# Designing an antibody Fv against ADP-ribose pyrophosphatase

The target was ADP-ribose pyrophosphatase from Cytophagales: MEKQVEVTVSAIIFNSKHEVLLCQSSKWNNQWVIPGGHVEYSEKLEDALKREVLEETGLNVRDISIASLQESIDSDSFHQPRHMLFIDYFCNTDEVDVQLNDEADRFEWVD

The starting Fv, numbered sequentially along each chain, was: VH: EVQLVQSGAEVKKPGESLRISCKGSGYIFTLNYTTWVRQMPGKGLEWMGRILPILGETNYSPSFQGHVTISADKSISTAYLQWSSLKASDTAMYYCARTFVGKIPALDYWGQGTLVTVSS VL: DIQMTQSPSSLSASVGDRVTITCRASQSIDDYLNWYQQKPGKAPKLLIYAASLLQSGVPSRFSGSGSGTDFTLTISSLQPEDFATYYCQQSYKNIPWTFGQGTKVEIK

Here is the predicted structure of the unmutated complex.
Amino acid sequence: MEKQVEVTVSAIIFNSKHEVLLCQSSKWNNQWVIPGGHVEYSEKLEDALKREVLEETGLNVRDISIASLQESIDSDSFHQPRHMLFIDYFCNTDEVDVQLNDEADRFEWVD
Amino acid sequence: EVQLVQSGAEVKKPGESLRISCKGSGYIFTLNYTTWVRQMPGKGLEWMGRILPILGETNYSPSFQGHVTISADKSISTAYLQWSSLKASDTAMYYCARTFVGKIPALDYWGQGTLVTVSS
Amino acid sequence: DIQMTQSPSSLSASVGDRVTITCRASQSIDDYLNWYQQKPGKAPKLLIYAASLLQSGVPSRFSGSGSGTDFTLTISSLQPEDFATYYCQQSYKNIPWTFGQGTKVEIK
Repeated sequence: MEKQVEVTVSAIIFNSKHEVLLCQSSKWNNQWVIPGGHVEYSEKLEDALKREVLEETGLNVRDISIASLQESIDSDSFHQPRHMLFIDYFCNTDEVDVQLNDEADRFEWVD
Repeated sequence: EVQLVQSGAEVKKPGESLRISCKGSGYIFTLNYTTWVRQMPGKGLEWMGRILPILGETNYSPSFQGHVTISADKSISTAYLQWSSLKASDTAMYYCARTFVGKIPALDYWGQGTLVTVSS
Repeated sequence: DIQMTQSPSSLSASVGDRVTITCRASQSIDDYLNWYQQKPGKAPKLLIYAASLLQSGVPSRFSGSGSGTDFTLTISSLQPEDFATYYCQQSYKNIPWTFGQGTKVEIK
């Protein structure tokens, strides 16, 4: 099996009131999380972020900038070794209408 | 650099109240769950409960529900663990730890611990 | 609550040995399994999350594997600084995110 670098992107989304969007999902232990997902093959990181946010929340985002990057490498596994990048972004939206998909059950805009 | 700095050791008597603290720095405190973990002398780790400060939402392990109160003050990036009436069985090391809301459900950074001793 | 059972409770090994610690969940937790290292008098430190992913700064001699109910932490070549107690923890769906009882690793 071919080894791959898996990349996930996540968005800290601010609205015009400087509130942050949080989503709650049973898939994530009813934990409040920010929107995001995997980057697809041949996809730019910012395009993946825009796609995941649009799919999960219906929002278009702009002013995308890196908030953090974390790398994890599994070098000693006997099964599929994993190499992960976790990238968190700051971004803004001018839109107010959130339309959740099946990734989350609830959302809140929080100060 | 991410840091969680806890308040100092406490020596208390049964029936007394206590609040210990966990101050976070080097990260966005309000977008991180702060979790409290108990370690009784010579024993393993016990998940007590957590708070997400931006929402003020708390979740408790059933074993600790009603026995402790978890809270936070966003203005000073500090989470609290509080007892209204300590018991001798509350003698333990108490850790705080964080989880970012970025979908990695783990306790990635820990405070140094606060030793609480409750004795007659 | 999901019960986490570690095996063995303790072990002794020589520097350079391959060490394996297992963790079993009472129900499937997919890959929501974390490993922590705790040295005497110190706070725990995250080693592995999502069953197999190394936390930043963790030496590559540590690895994790498994999914569902059976999980393994492996130290490929034990070093003197690996003397510690190791805990697994599930972080699956419902709280509490329970820990295993711990495995103490002693260096001969």

All structures and binding changes described here were computed predictions, not laboratory measurements.

## Design 1: heavy-chain A106→K

The predicted effect of A106→K was stronger binding. In CDR-H3, alanine had made no steady contact, whereas lysine just reached target Q70. A long polar side chain may suit that glutamine, although so light a touch explained little. This design became the incumbent.

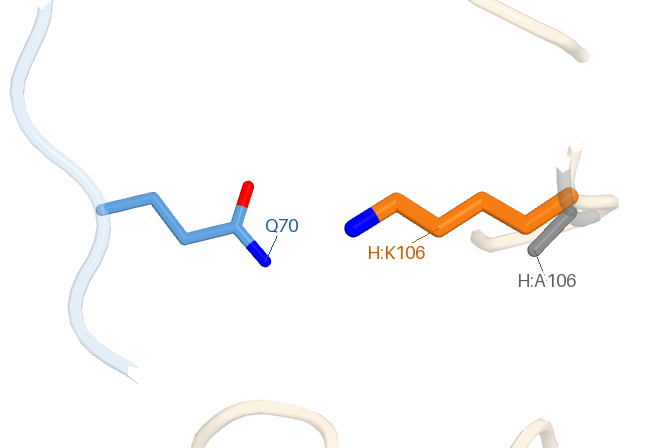
Heavy-chain A106→K beside target Q70, with the old side chain gray, the new one orange and target residues blue. The close-ups each come from a single predicted structure, whose polar contacts are dashed; the text goes by what most predictions agree on, which may be fewer bonds.

## Design 2: heavy-chain F100→H + G102→M

With F100→H + G102→M, the binder was predicted to bind more weakly than the incumbent. The CDR-H3 phenylalanine had rested against target I34 and D88, but histidine only grazed D88. Methionine packed against target F86, where glycine had merely brushed Q31 and V33. Losing a hydrophobic ring or crowding the loop could each have been responsible, and neither substitution was kept.

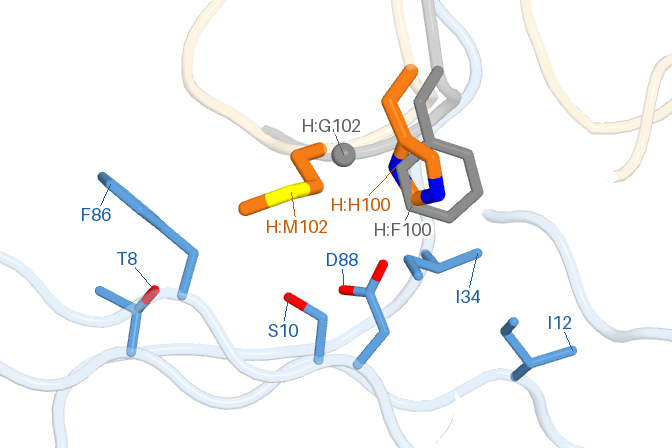
Heavy-chain F100→H + G102→M with target I34, F86 and D88.

## Design 3: light-chain Y92→W

The Y92→W variant showed essentially unchanged predicted binding. Both rings at this CDR-L3 position only skimmed target N29, so the larger one apparently found no extra surface to cover. Tyrosine stayed.

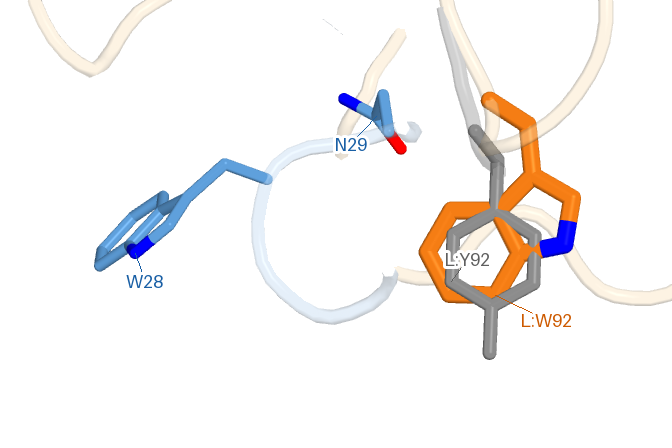
Light-chain Y92→W near target W28 and N29.

## Design 4: light-chain N94→Y

N94→Y was expected to leave binding about where it was. This CDR-L3 position exchanged a hydrogen bond to target N30 for glancing contacts with S26 and N29, while light-chain Y32 settled against target W28. The changes may have offset each other, and the incumbent stood.

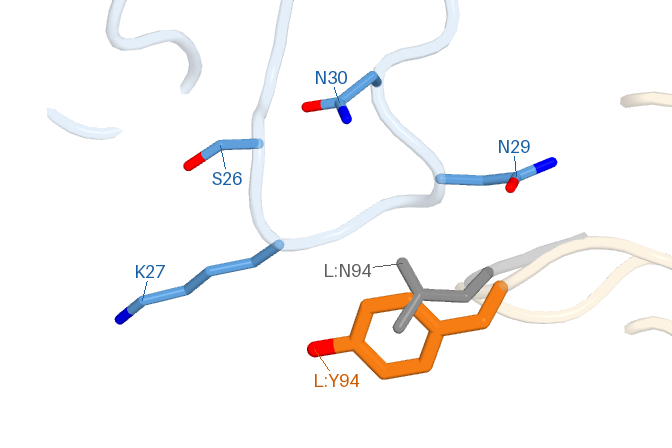
Light-chain N94→Y near target S26, N29 and N30.

## Design 5: heavy-chain K103→P

The binder carrying K103→P was modelled to bind about as strongly as the incumbent. The CDR-H3 lysine had packed against target V33 and P35, hydrogen-bonded to the G36 backbone and formed a salt bridge with E56. Proline instead lay against target W28, with a backbone hydrogen bond to N29.

Heavy-chain G102 gained a backbone bond to target W32, and light-chain D31 a salt bridge to target R82, while heavy-chain Y33 and L52 lost their hold on W32. The rearrangement seemingly compensated for the lysine's contacts, but it was not adopted.

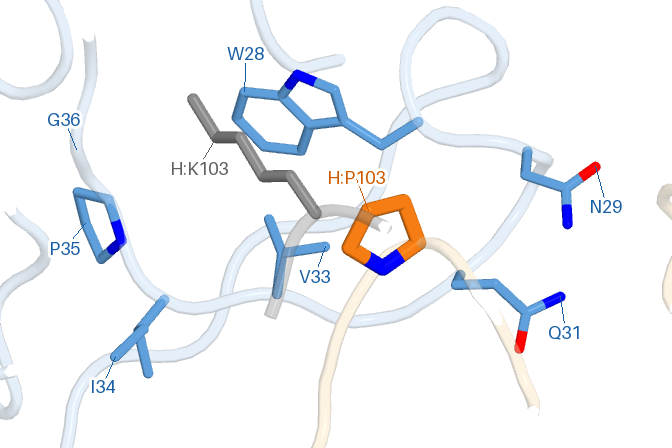
Heavy-chain K103→P with target W28, N29, V33, P35 and G36.

## Design 6: heavy-chain V101→Y

The V101→Y variant showed poorer predicted binding. The CDR-H3 valine had packed against target W32 and paired backbone to backbone with I34. Tyrosine reached target I12, I34 and D88, but the pairing vanished, as did the hydrogen bond from heavy-chain E57 to target W32. Its bulk probably pushed the loop off the target strand. Valine was retained.

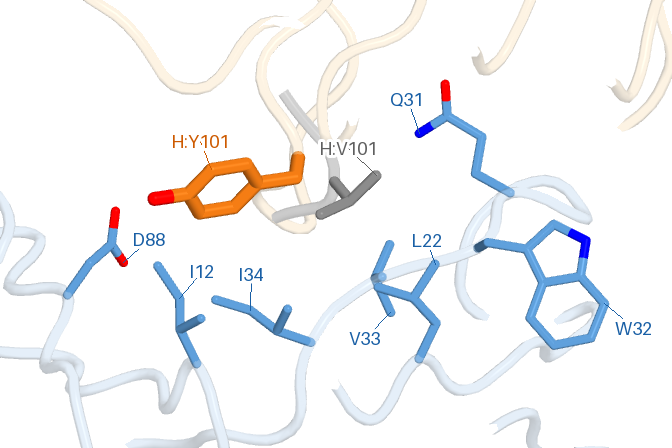
Heavy-chain V101→Y among target I12, W32, I34 and D88.

## Design 7: heavy-chain T99→K + light-chain I95→L

The predicted effect of T99→K + I95→L was tighter binding. In CDR-H3, lysine brushed target Q31 and V33, where threonine had brushed only Q31. In CDR-L3, leucine packed against target N29, which isoleucine had not steadily reached.

Heavy-chain R50 also gained hydrogen bonds to the side chain and backbone of target N29, although light-chain N94 lost its bond to target N30. A closer fit around N29 was a plausible explanation, but neither substitution could be credited alone. Both entered the incumbent.

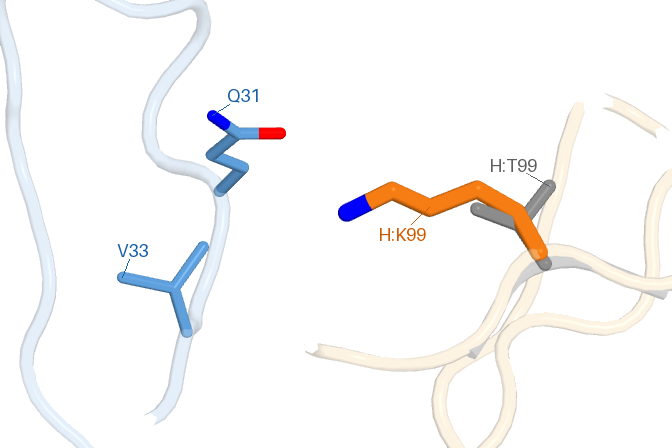
Heavy-chain T99→K beside target Q31 and V33.

## Design 8: heavy-chain L31→S

With L31→S, the binder was predicted to bind far more weakly than the incumbent. The CDR-H1 leucine had packed against target I12, whereas serine made only faint contact with V110 and D111. A small polar side chain presumably left this hydrophobic spot uncovered. Leucine stayed.

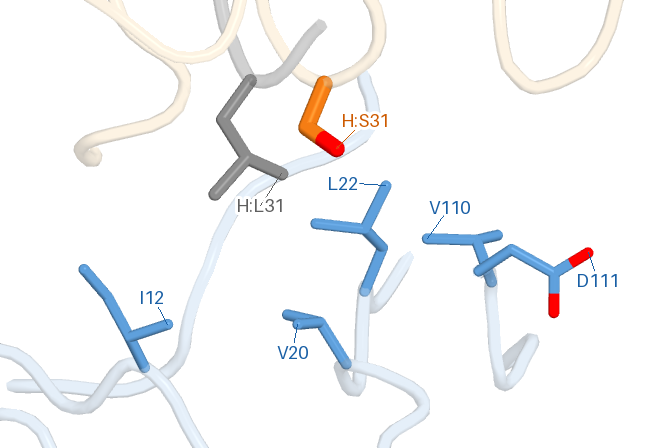
Heavy-chain L31→S near target I12, V110 and D111.

## Design 9: heavy-chain P105→N

The P105→N variant showed better predicted binding. The CDR-H3 proline had lacked a steady partner, but asparagine hydrogen-bonded to target Q31, and heavy-chain K99 now did so too. Glutamine's amide can both donate and accept hydrogen bonds, so polar neighbours probably suited it. The substitution was carried forward.

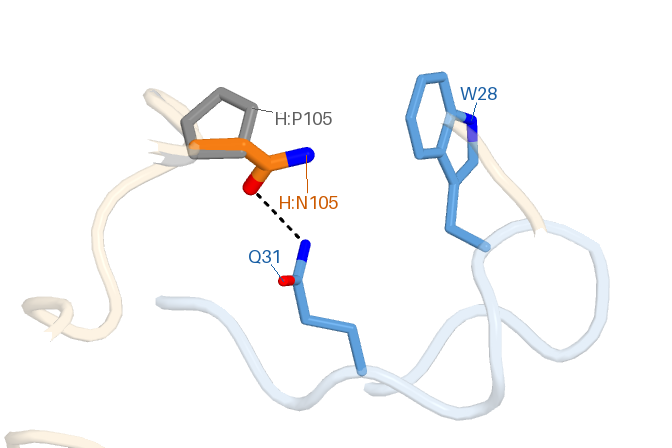
Heavy-chain P105→N with target W28 and Q31.

## Design 10: heavy-chain Y33→F + L52→I + N59→V

Y33→F + L52→I + N59→V was expected to weaken binding greatly. In CDR-H1, phenylalanine packed against target W32 but, lacking a hydroxyl, lost tyrosine's hydrogen bond to that residue's backbone. In CDR-H2, isoleucine preserved leucine's contact with W32, while valine gave up asparagine's slight contact with target N29.

Heavy-chain R50 and light-chain K93 also lost hydrogen bonds to target N29. Disruption of this polar network probably mattered, though no single substitution could be blamed. All were discarded.

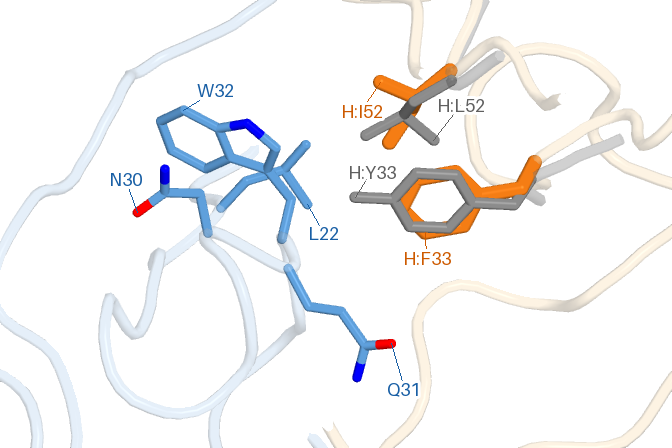
Heavy-chain Y33→F + L52→I near target Q31 and W32.

## Design 11: heavy-chain E57→D + G102→S + light-chain S91→T

The binder with E57→D + G102→S + S91→T was modelled to bind more strongly than the incumbent. In CDR-H2, the shorter aspartate packed against target W32 instead of hydrogen-bonding to it, and nearby heavy-chain L55 regained contact with target E108. Heavy-chain position 102 still only grazed target V33 and I34, as light-chain position 91 did target W28. These modest shifts did not clearly explain the gain. The substitutions were kept together.

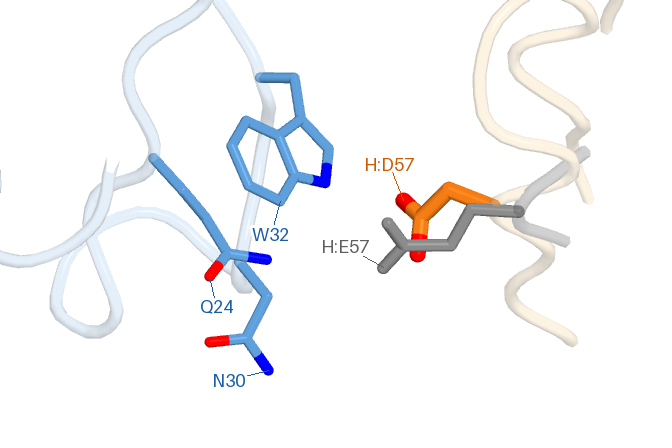
Heavy-chain E57→D near target Q24, N30 and W32.

## Design 12: heavy-chain Y33→R

The Y33→R variant showed much poorer predicted binding. Arginine kept the hydrogen bond to the target W32 backbone but lost tyrosine's packing against Q31. Heavy-chain R50 also let go of target N29, and heavy-chain I54 of target D111. The hydrogen bond alone thus seemed insufficient, and an added positive charge may have disturbed R50. Tyrosine was retained.

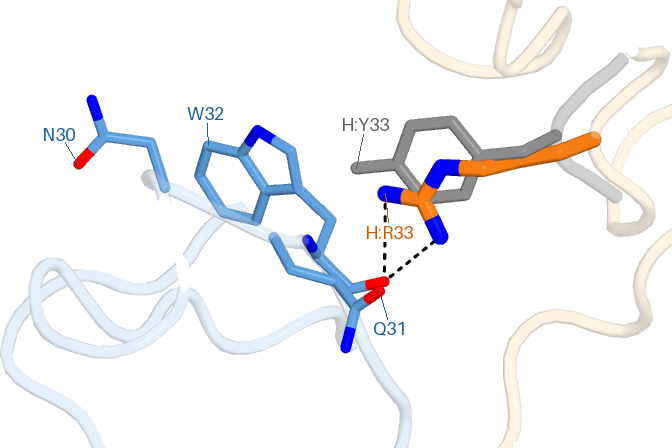
Heavy-chain Y33→R beside target N30, Q31 and W32.

## Design 13: heavy-chain Y33→V + light-chain Y92→F + L95→I

The computed effect of Y33→V + Y92→F + L95→I was weaker binding. Valine kept neither of tyrosine's contacts with target Q31 and W32. In CDR-L3, phenylalanine packed against target W28 as tyrosine by now did, while the return to isoleucine loosened contact with N29.

Heavy-chain R50 and light-chain K93 lost hydrogen bonds to target N29, and heavy-chain K99 lost its bond to target Q31. The result fitted a preference for tyrosine at heavy-chain 33 without isolating it. The incumbent stood.

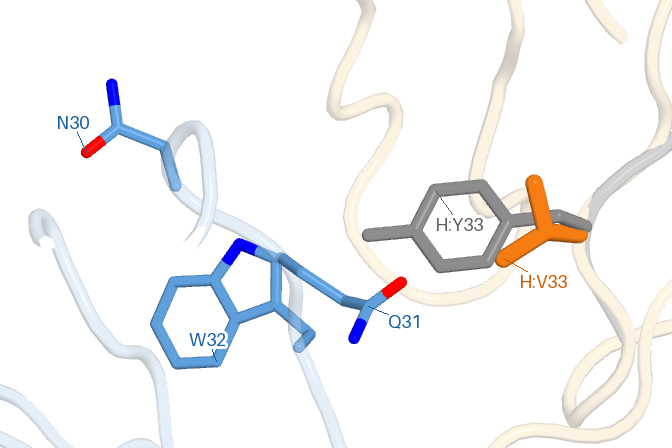
Heavy-chain Y33→V beside target N30, Q31 and W32.

## Design 14: light-chain Y32→N

With Y32→N, the binder was predicted to bind about as well as the incumbent. Both residues at this CDR-L1 position packed against target W28, suggesting that the contact did not require a ring. Light-chain W97 lost its packing against target Q31 at little apparent cost. The substitution was not taken up.

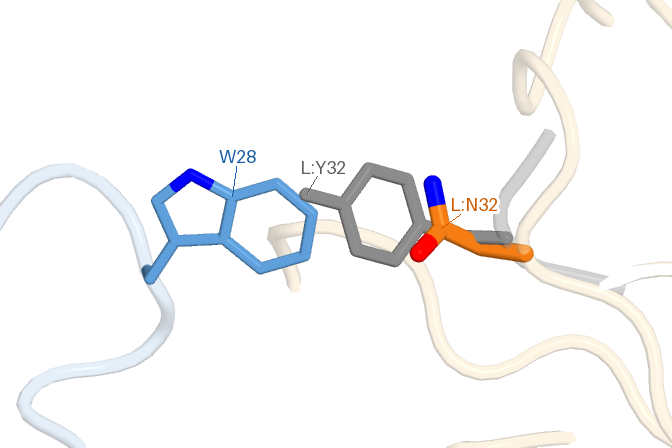
Light-chain Y32→N against target W28.

## Design 15: heavy-chain K106→P

The K106→P variant showed poorer predicted binding. In the incumbent, lysine had come to hydrogen-bond with target Q70, whereas proline made no steady contact. New contacts elsewhere, including a bond from light-chain Y49 to target S72, apparently did not compensate. Like the original alanine, proline lacked the reach and polarity to engage Q70, and it may also have constrained CDR-H3. Lysine stayed.

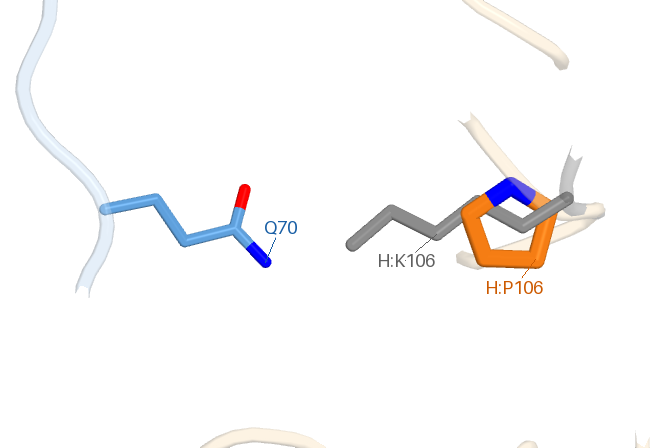
Heavy-chain K106→P near target Q70.

## The final design

The best design overall was design 11, which carried heavy-chain E57→D + T99→K + G102→S + P105→N + A106→K and light-chain S91→T + I95→L. It was predicted to bind far better than the starting Fv, with a confidently modelled interface.

Its sequence was: VH: EVQLVQSGAEVKKPGESLRISCKGSGYIFTLNYTTWVRQMPGKGLEWMGRILPILGDTNYSPSFQGHVTISADKSISTAYLQWSSLKASDTAMYYCARKFVSKINKLDYWGQGTLVTVSS VL: DIQMTQSPSSLSASVGDRVTITCRASQSIDDYLNWYQQKPGKAPKLLIYAASLLQSGVPSRFSGSGSGTDFTLTISSLQPEDFATYYCQQTYKNLPWTFGQGTKVEIK

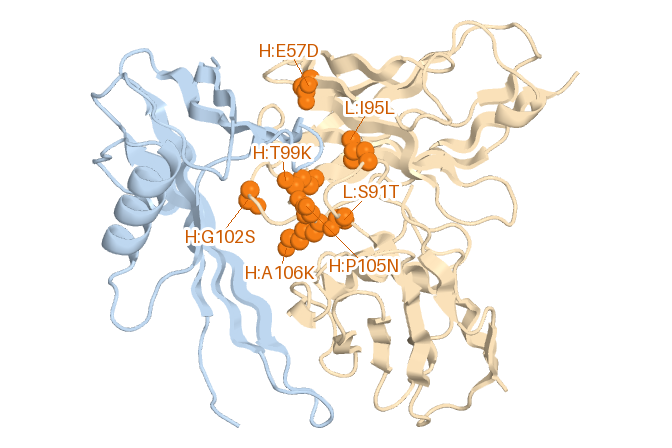
The whole final complex, with the target pale blue, the binder pale orange and side chains that differ from the start as orange spheres.

## What this target wants from a binder

The predictions favoured a binder that combined hydrophobic packing with hydrogen bonds along target W28 to I34. The clearest heavy-chain preferences were leucine at 31 to cover target I12, tyrosine at 33 to pack against Q31 and bond to the W32 backbone, and compact valine at 101 to allow backbone pairing with I34. Polar side chains were favoured at heavy-chain 105 and 106: asparagine for target Q31 and lysine for Q70.

Heavy-chain R50 and light-chain K93 and L95 held target N29, while heavy-chain F100 covered target I34, though none was tested alone. Light-chain 32, 92 and 94 tolerated the replacements tried, and even the salt bridge from heavy-chain K103 could be traded for other contacts.

The predictions argued against a small polar residue at heavy-chain 31, replacing the tyrosine at 33, a bulky ring at 101 and proline at 105 or 106. They also disfavoured designs that loosened the hydrogen bonds around target N29.